Client: A phenylalanine, in a loop between a helix and a strand, is the only aromatic residue at this site. The target is a DUF411 domain-containing protein from Rhizobium, or possibly one domain of it.

Target sequence: MWLNPNGRKDEHAASSFYVPVTGVVAFVARSSTASQVRMDIYKDPDCGCRGAWAAVMVDSDFNVVVRAEDFIAIKVKLGIPEKMQGCHTAVVGDYFFEGHVPLGAVERLLNEKSAIAGLAVPGMPRGSLGMGDDPTAAFEVYSLNRPDMEPSLYMRMGS

The starting design is an 84-residue minibinder: SDELLRDIVEIFEENGLPELAEKTIRQYKRRLRRGKLSENPSEEEIKQFMLIMLELYGDIPTKEAEEIIEEFLKRLRRKRRRQQ

The predicted pose of the binder on its target:
Amino acid sequence: MWLNPNGRKDEHAASSFYVPVTGVVAFVARSSTASQVRMDIYKDPDCGCRGAWAAVMVDSDFNVVVRAEDFIAIKVKLGIPEKMQGCHTAVVGDYFFEGHVPLGAVERLLNEKSAIAGLAVPGMPRGSLGMGDDPTAAFEVYSLNRPDMEPSLYMRMGS
Amino acid sequence: SDELLRDIVEIFEENGLPELAEKTIRQYKRRLRRGKLSENPSEEEIKQFMLIMLELYGDIPTKEAEEIIEEFLKRLRRKRRRQQ
Repeated sequence: MWLNPNGRKDEHAASSFYVPVTGVVAFVARSSTASQVRMDIYKDPDCGCRGAWAAVMVDSDFNVVVRAEDFIAIKVKLGIPEKMQGCHTAVVGDYFFEGHVPLGAVERLLNEKSAIAGLAVPGMPRGSLGMGDDPTAAFEVYSLNRPDMEPSLYMRMGS
Repeated sequence: SDELLRDIVEIFEENGLPELAEKTIRQYKRRLRRGKLSENPSEEEIKQFMLIMLELYGDIPTKEAEEIIEEFLKRLRRKRRRQQ
């Protein structure tokens, strides 16, 4: 699995560090594949959030694919409880990110690879990622896991 | 290619979105360098790139963005037929 140093900032400076384990398979990688994380974003085409969250994901080196017309169906397929739903759903591999999940939380889960289904920020809290800056904003990020999808506190943002 | 990028910027300008020009150029070249956009992109790749620029950076509703993209793809097909 894998991945090539594809224009991540530190990879332009970095380097051959990712080359080393060519041993068994000198493959046509794709040396590149691990660094290009595909993210499918399903958004309400009429949502006032306008995609600022998604633009941050684009700027953070995700390979974003925009999906407009499946956005309600994906929430049903993933089993996201109605009370946990936001205006968009992002999917990375087997994980989902529902609503305005902070970039730090997205990156934390993808790095930890915890055995959960995904993260959610219900609604559109003021000051959450993509909803304008508000230094006084406070909101919770919930984790959801199968089979019951009951929310658990994953991270608290703000004071 | 440079010609495709220029044509994309041009239709954005025609539709009242000149402020997207620099961002479009920057993102197009970044995506080429990172392998997220082919050197000879398919129509689907072009559509996804233009959706990203129009909806995410340009704040354009999906239906309006799709109309701009559809007009662009019609022009592209005509141009490619003339070159045959």

Consultant: Every structure and binding effect here is computed, and none is measured. The starting design has no reliable pose on the target.

Client: Describe the change in predicted affinity from R34N, in the binder's second helix.

Consultant: Predicted affinity holds about steady. Neither the long, charged arginine nor the short, neutral asparagine gives a dependable pose, so there are no contacts to compare. The starting design remains the running best.

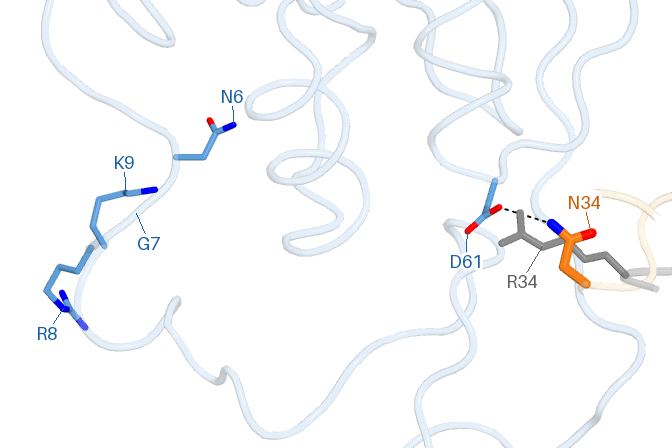
R34N near the target's Arg8, Lys9 and Asp61, with the old side chain gray, the new one orange and target residues blue. Here and below, any dashes link polar atoms that lie close in one sampled model; a bond that most other predictions lack is treated as absent in the text.

Client: Would I52L, in the third helix, make a stronger or a weaker candidate?

Consultant: Weaker, the prediction suggests, so Ile52 stays. The substitution only moves a branch in the side chain, and with both poses uncertain, contacts cannot explain the drop.

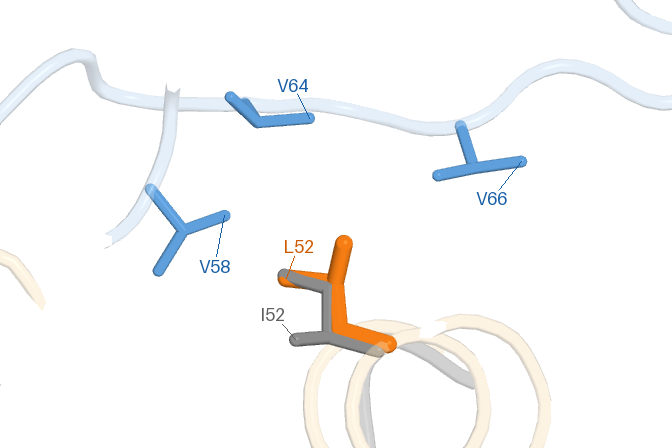
I52L with the target's Val58, Val64 and Val66.

Client: Is Y57V, on the same helix, a neutral change?

Consultant: Yes, it is predicted to be about neutral. The valine rests against the target's Val58, whereas the tyrosine version has no settled pose. That contact brings no clear gain, and Tyr57 stays.

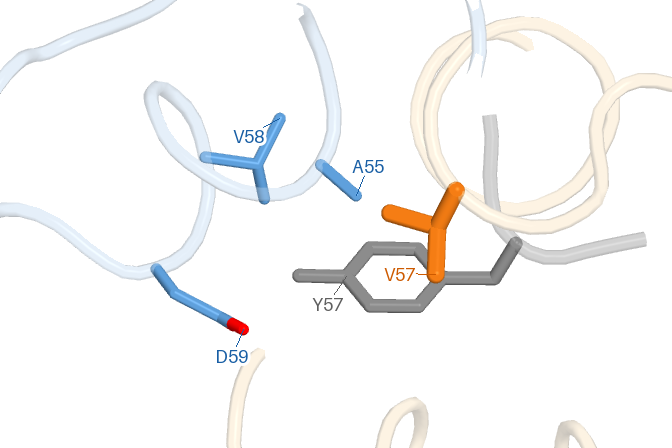
Y57V with the target's Ala55, Val58 and Asp59.

Client: Give a verdict on its neighbor, L56F: tighter, looser or the same?

Consultant: Tighter, as modelled. The leucine version has no reliable placement, but Phe56 lies against the target's Ile41, Lys43, Gly51, Ala54, Ala55 and Val66. Glycine and alanines leave room for a broad ring, which probably anchors the helix on this largely nonpolar patch. This mutant becomes the running best.

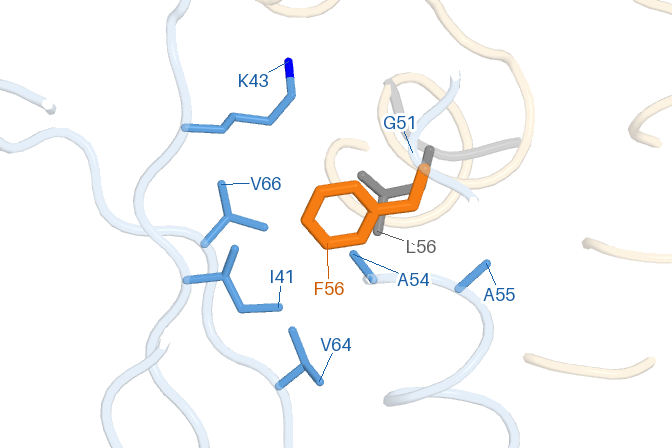
L56F among the target's Ile41, Lys43, Gly51, Ala54, Ala55 and Val66.

Client: Does E55M, one residue earlier, bind more tightly or more loosely than the running best?

Consultant: Far more tightly, by prediction. The binder's Glu55 forms a salt bridge with the target's Lys43. Methionine gives that up and packs against Lys43 and Val66, while the binder's Arg30 gains a salt bridge to the target's Asp59. A flexible, nonpolar chain seems to suit the edge of this patch better than a charge, which is costly to strip of water. Met55 is carried forward with Phe56.

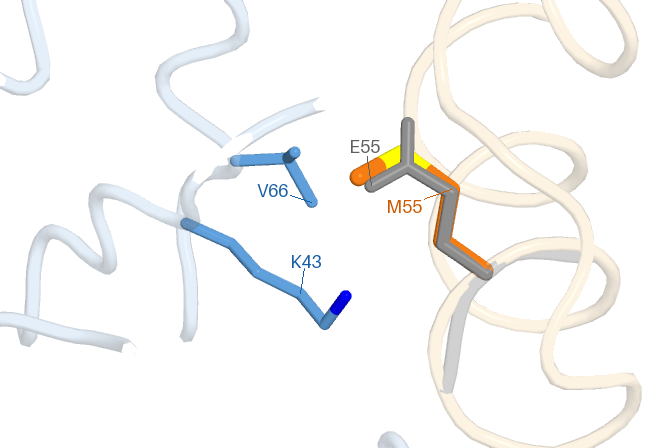
E55M with the target's Lys43 and Val66.

Client: Which better describes R30F, in the second helix: a stronger binder or a weaker one?

Consultant: A weaker one, computationally. Arg30 lies against the target's Asp59, pairs with its charge and hydrogen bonds to its backbone. Phenylalanine only grazes the target's Asp61. The binder's own Asp59 gains a salt bridge to the target's Arg50, but that does not appear to offset losing a positive charge at an acidic spot. Arg30 stays.

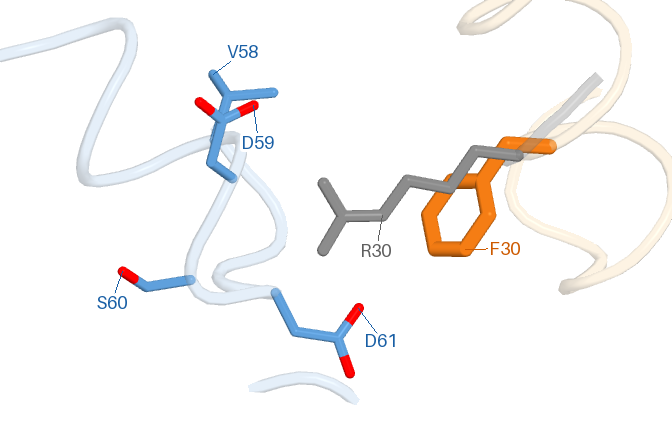
R30F with the target's Val58, Asp59, Ser60 and Asp61.

Client: What does Q48L, in the third helix, do to predicted affinity?

Consultant: Predicted affinity falls sharply. Gln48 packs on the target's Val65 and Val66 and hydrogen bonds to the Val66 backbone. With leucine, the pose becomes unreliable. Valines might invite a nonpolar partner, but a strand's exposed backbone is polar, and leucine's side chain cannot bond to it. Gln48 stays.

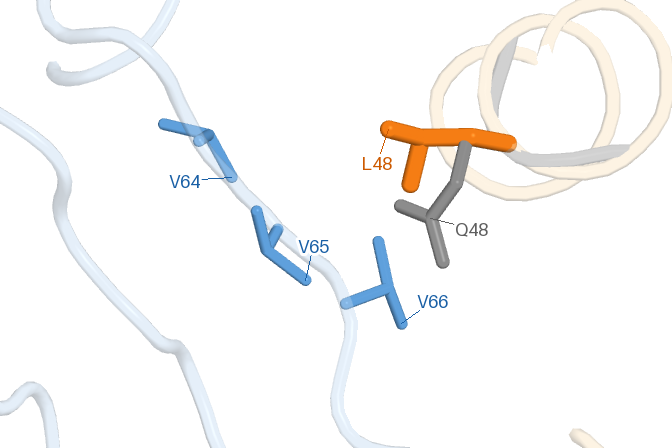
Q48L laid onto the earlier pose, beside the target's Val64, Val65 and Val66.

Client: With Met55 present, would the reversal F56L be a stronger or a weaker candidate?

Consultant: Much weaker, the modelling says. Leucine keeps the target's Ala54 and Val66 but loses Ile41, Gly51 and Ala55. The binder's Gln48 and Tyr57 lose packing too, and its Lys36 now touches the target's Asp61 without their salt bridge. The ring apparently helps seat the wider interface, and it is retained.

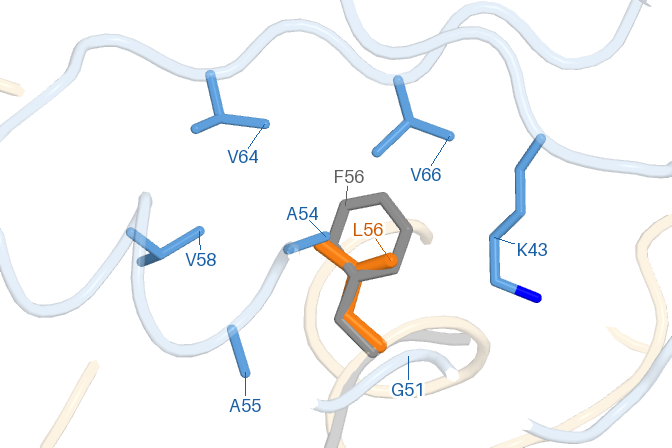
F56L with the target's Gly51, Ala54, Ala55 and Val66.

Client: Is R34K, back in the second helix, neutral for binding?

Consultant: Yes, roughly neutral in the prediction. Arginine and lysine both lie against the target's Asp61 and form a salt bridge with it, so either long, positive side chain seems adequate. The running best keeps Arg34.

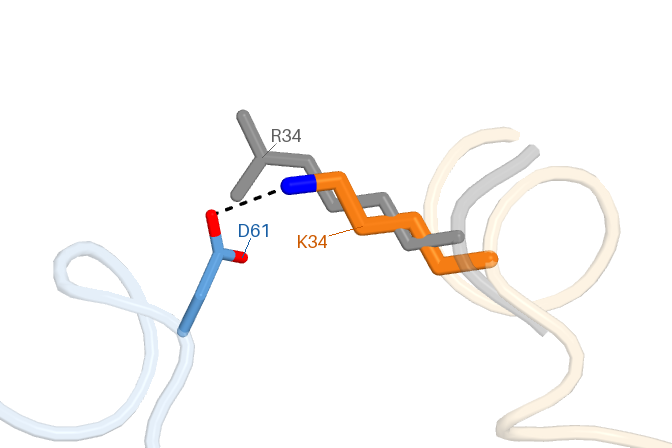
R34K with the target's Asp61.

Client: And the verdict on F56K: tighter, looser or the same?

Consultant: Far looser, as computed. The ring's packing across the target's Ile41, Gly51, Ala54, Ala55 and Val66 gives way to no dependable pose at all. Lysine is narrow and charged, probably a poor match for that surface on both counts. Phe56 stays.

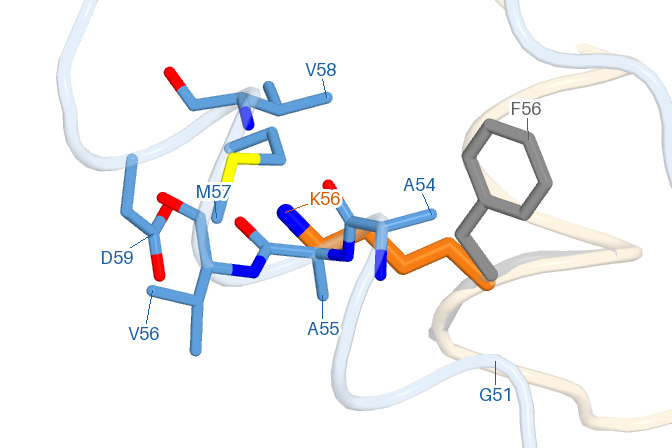
F56K laid onto the earlier pose, near the target's Gly51, Ala54, Ala55 and Val58.

Client: Does K47Y, in the third helix, bind more tightly or more loosely than the running best?

Consultant: It is expected to bind more loosely, so Lys47 stays. Neither residue touches the target consistently, which leaves the loss unexplained by contacts.

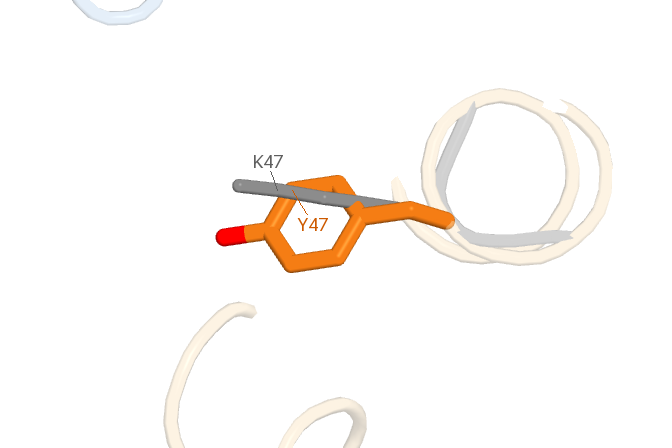
K47Y, with the old binder laid onto the new pose and no target residue close enough to draw.

Client: Is Y57H better described as a stronger binder or a weaker one?

Consultant: A much weaker one, by prediction. In the running best, Tyr57 packs on the target's Ala55 and Val58 and hydrogen bonds to Asp59 and the Ala55 backbone. Histidine only brushes Ala55, its smaller ring presumably lacking the reach. The binder's Phe56 also loses that alanine, and its Lys36 loses a hydrogen bond to the target's Asp61 backbone. Tyr57 stays.

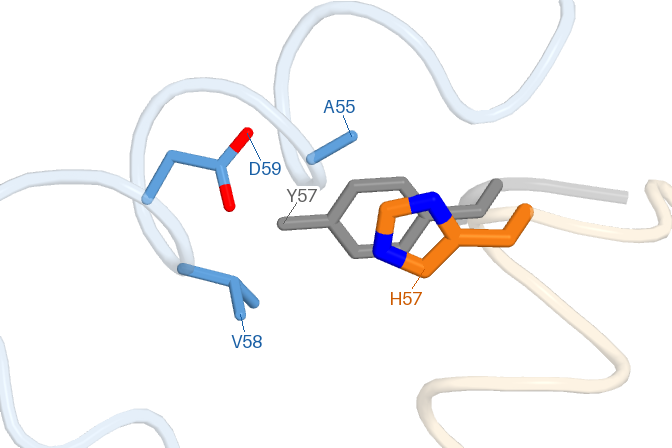
Y57H with the target's Ala55, Val58 and Asp59.

Client: Describe the change in predicted affinity from Y57Q.

Consultant: It falls steeply. Glutamine can form hydrogen bonds, yet here it merely skims the target's Ala55, Val58 and Asp59. The binder's Arg31 and Lys36 gain contacts with the target's Asn63, and Lys36 with Gln36 as well. However, the binder's Arg30 loses its salt bridge to the target's Asp59, and Lys36 its backbone bond to the target's Asp61. Polarity alone seems insufficient, and the mutant is dropped.

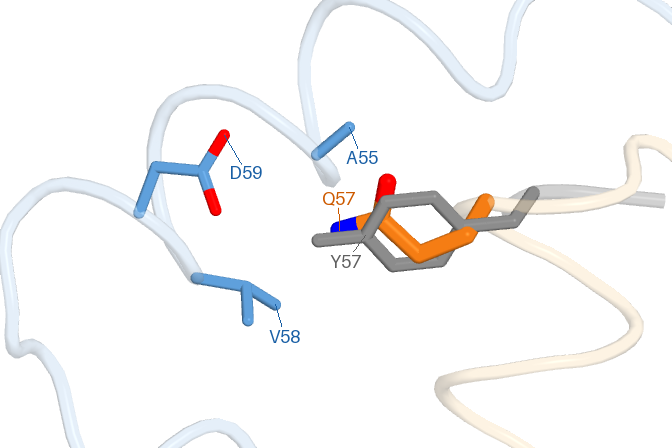
Y57Q with the target's Ala55, Val58 and Asp59.

Client: Would F56R be a stronger or a weaker candidate?

Consultant: Much weaker, it seems from the prediction. As with lysine, no trustworthy pose replaces the ring's packing. Arginine is large and has a flat tip, but its charge is probably unwelcome among the target's alanines, Ile41 and Val66. Phe56 remains.

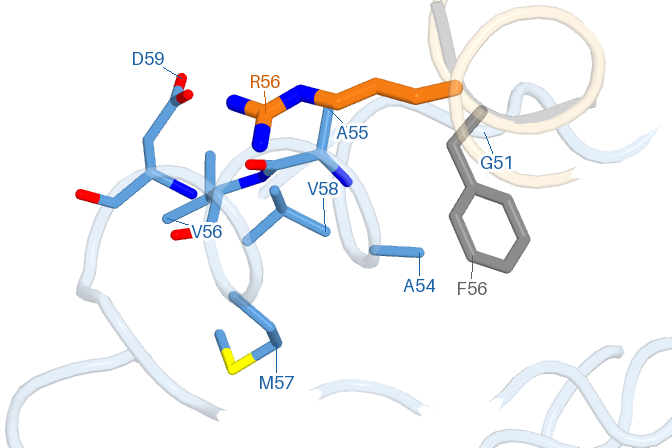
F56R laid onto the earlier pose, near the target's Gly51, Ala54, Ala55 and Val58.

Client: Is Y57L a neutral change?

Consultant: No, it is predicted to be strongly detrimental, so Tyr57 stays. Leucine still packs on the target's Ala55 and Val58 but makes neither hydrogen bond. The binder's Lys36 loses its bonds to the target's Asp61, and Phe56 slips off the target's Ala55. Tyrosine appears to be needed for packing and hydrogen bonding together. Valine may pass as neutral in the starting design because there is no settled interface to disrupt.

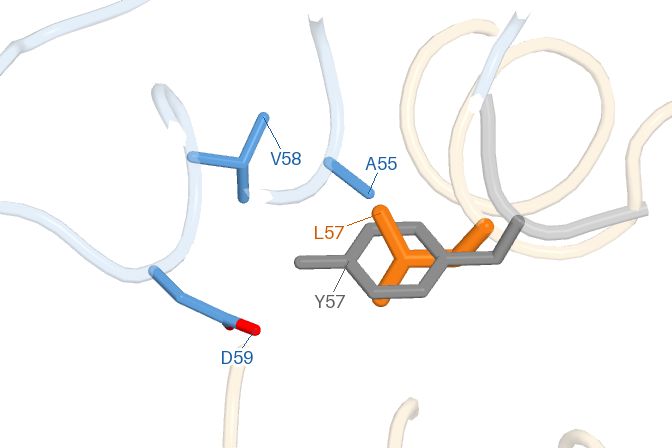
Y57L with the target's Ala55, Val58 and Asp59.

Client: Tighter, looser or the same for K36Y, in the loop after the second helix?

Consultant: Tighter, as predicted. Lys36 forms a salt bridge with the target's Asp61 and hydrogen bonds to the backbone of Ser35, Asp61 and Phe62. Tyrosine keeps only the Asp61 backbone bond, but packs against the target's Gln36, Asn63 and Phe62, the site's lone aromatic residue. The binder's Arg31 gains a hydrogen bond to the target's Asn63, and its Asp59 a salt bridge to the target's Arg50. The added packing and these new bonds plausibly outweigh what is lost. This mutant is the new running best.

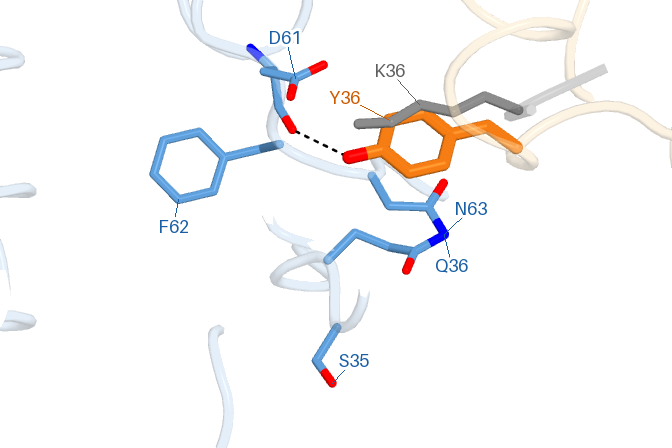
K36Y with the target's Ser35, Gln36, Asp61, Phe62 and Asn63.

Client: Does Y36S bind more tightly or more loosely than that?

Consultant: More loosely, in the model. Serine makes only glancing contact with the target's Gln36 and Asn63 and loses Phe62 and the Asp61 backbone bond. The binder's Arg31 also lets go of Asn63. A hydroxyl apparently achieves little without the ring's length and surface, so Tyr36 stays.

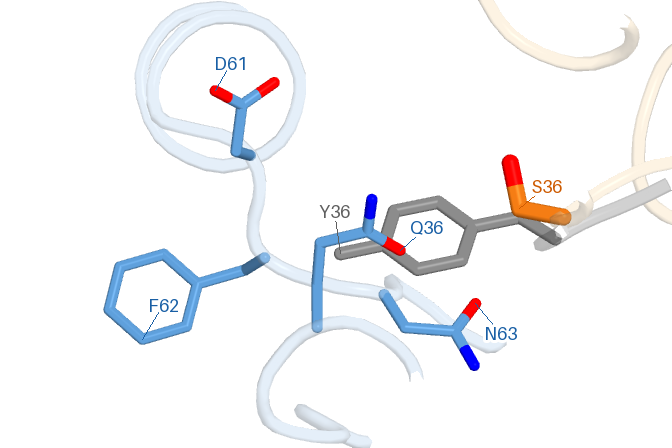
Y36S with the target's Gln36, Asp61, Phe62 and Asn63.

Client: Which better describes Q48F: a stronger binder or a weaker one?

Consultant: A far weaker one, as computed. Glutamine's contacts with the target's Val65 and Val66 again give way to an uncertain pose. Phenylalanine, like leucine, has no side-chain group to bond with the Val66 backbone, which suggests that this hydrogen bond matters. Gln48 stays.

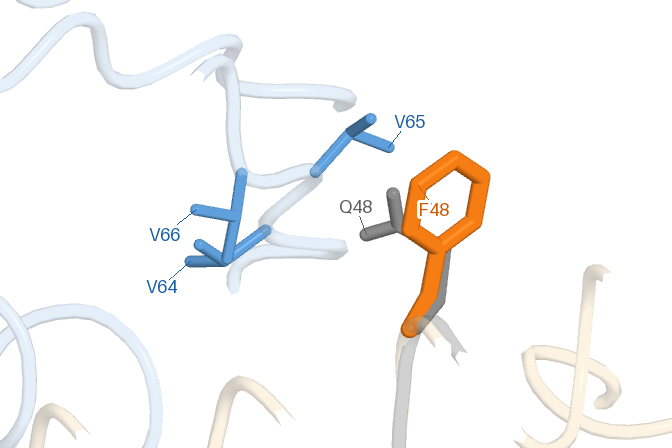
Q48F beside the target's Val64, Val65 and Val66.

Client: Which design is best overall?

Consultant: The one carrying L56F, E55M and K36Y. It has a confidently modelled interface and is predicted to bind far better than the start.

Its sequence: SDELLRDIVEIFEENGLPELAEKTIRQYKRRLRRGYLSENPSEEEIKQFMLIMLMFYGDIPTKEAEEIIEEFLKRLRRKRRRQQ

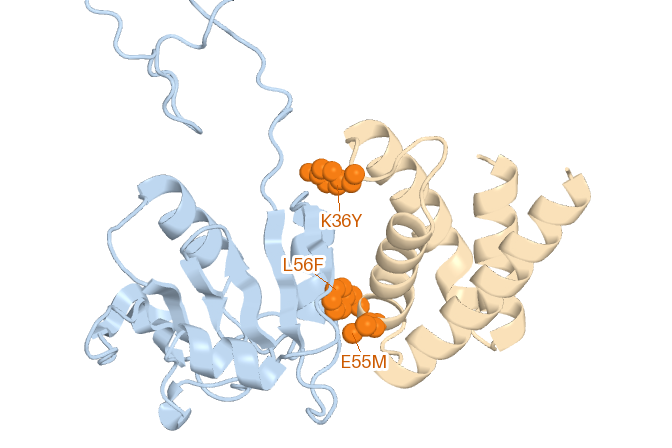
The final complex, with the target pale blue, the binder pale orange and the side chains that differ from the start as orange spheres.

Client: What does this target want from a binder?

Consultant: The predictions favor a nonpolar core with well-placed polar groups around it. On the binder's third helix, Phe56 covers the target's Ile41, Ala54, Ala55 and Val66, with uncharged Met55 alongside. Tyr57 combines packing with hydrogen bonds to the target's Ala55 backbone and Asp59, and Gln48 bonds to the target's Val66 backbone.

On the second helix, they favor arginine at 30 and accept arginine or lysine at 34, facing the target's Asp59 and Asp61. In the following loop they favor tyrosine at 36, against the target's Phe62 and Asn63.

They argue against leucine or a positive charge at binder position 56, glutamate at 55, nonpolar replacements at 48, phenylalanine at 30, serine at 36, and smaller side chains at 57 once the interface has formed.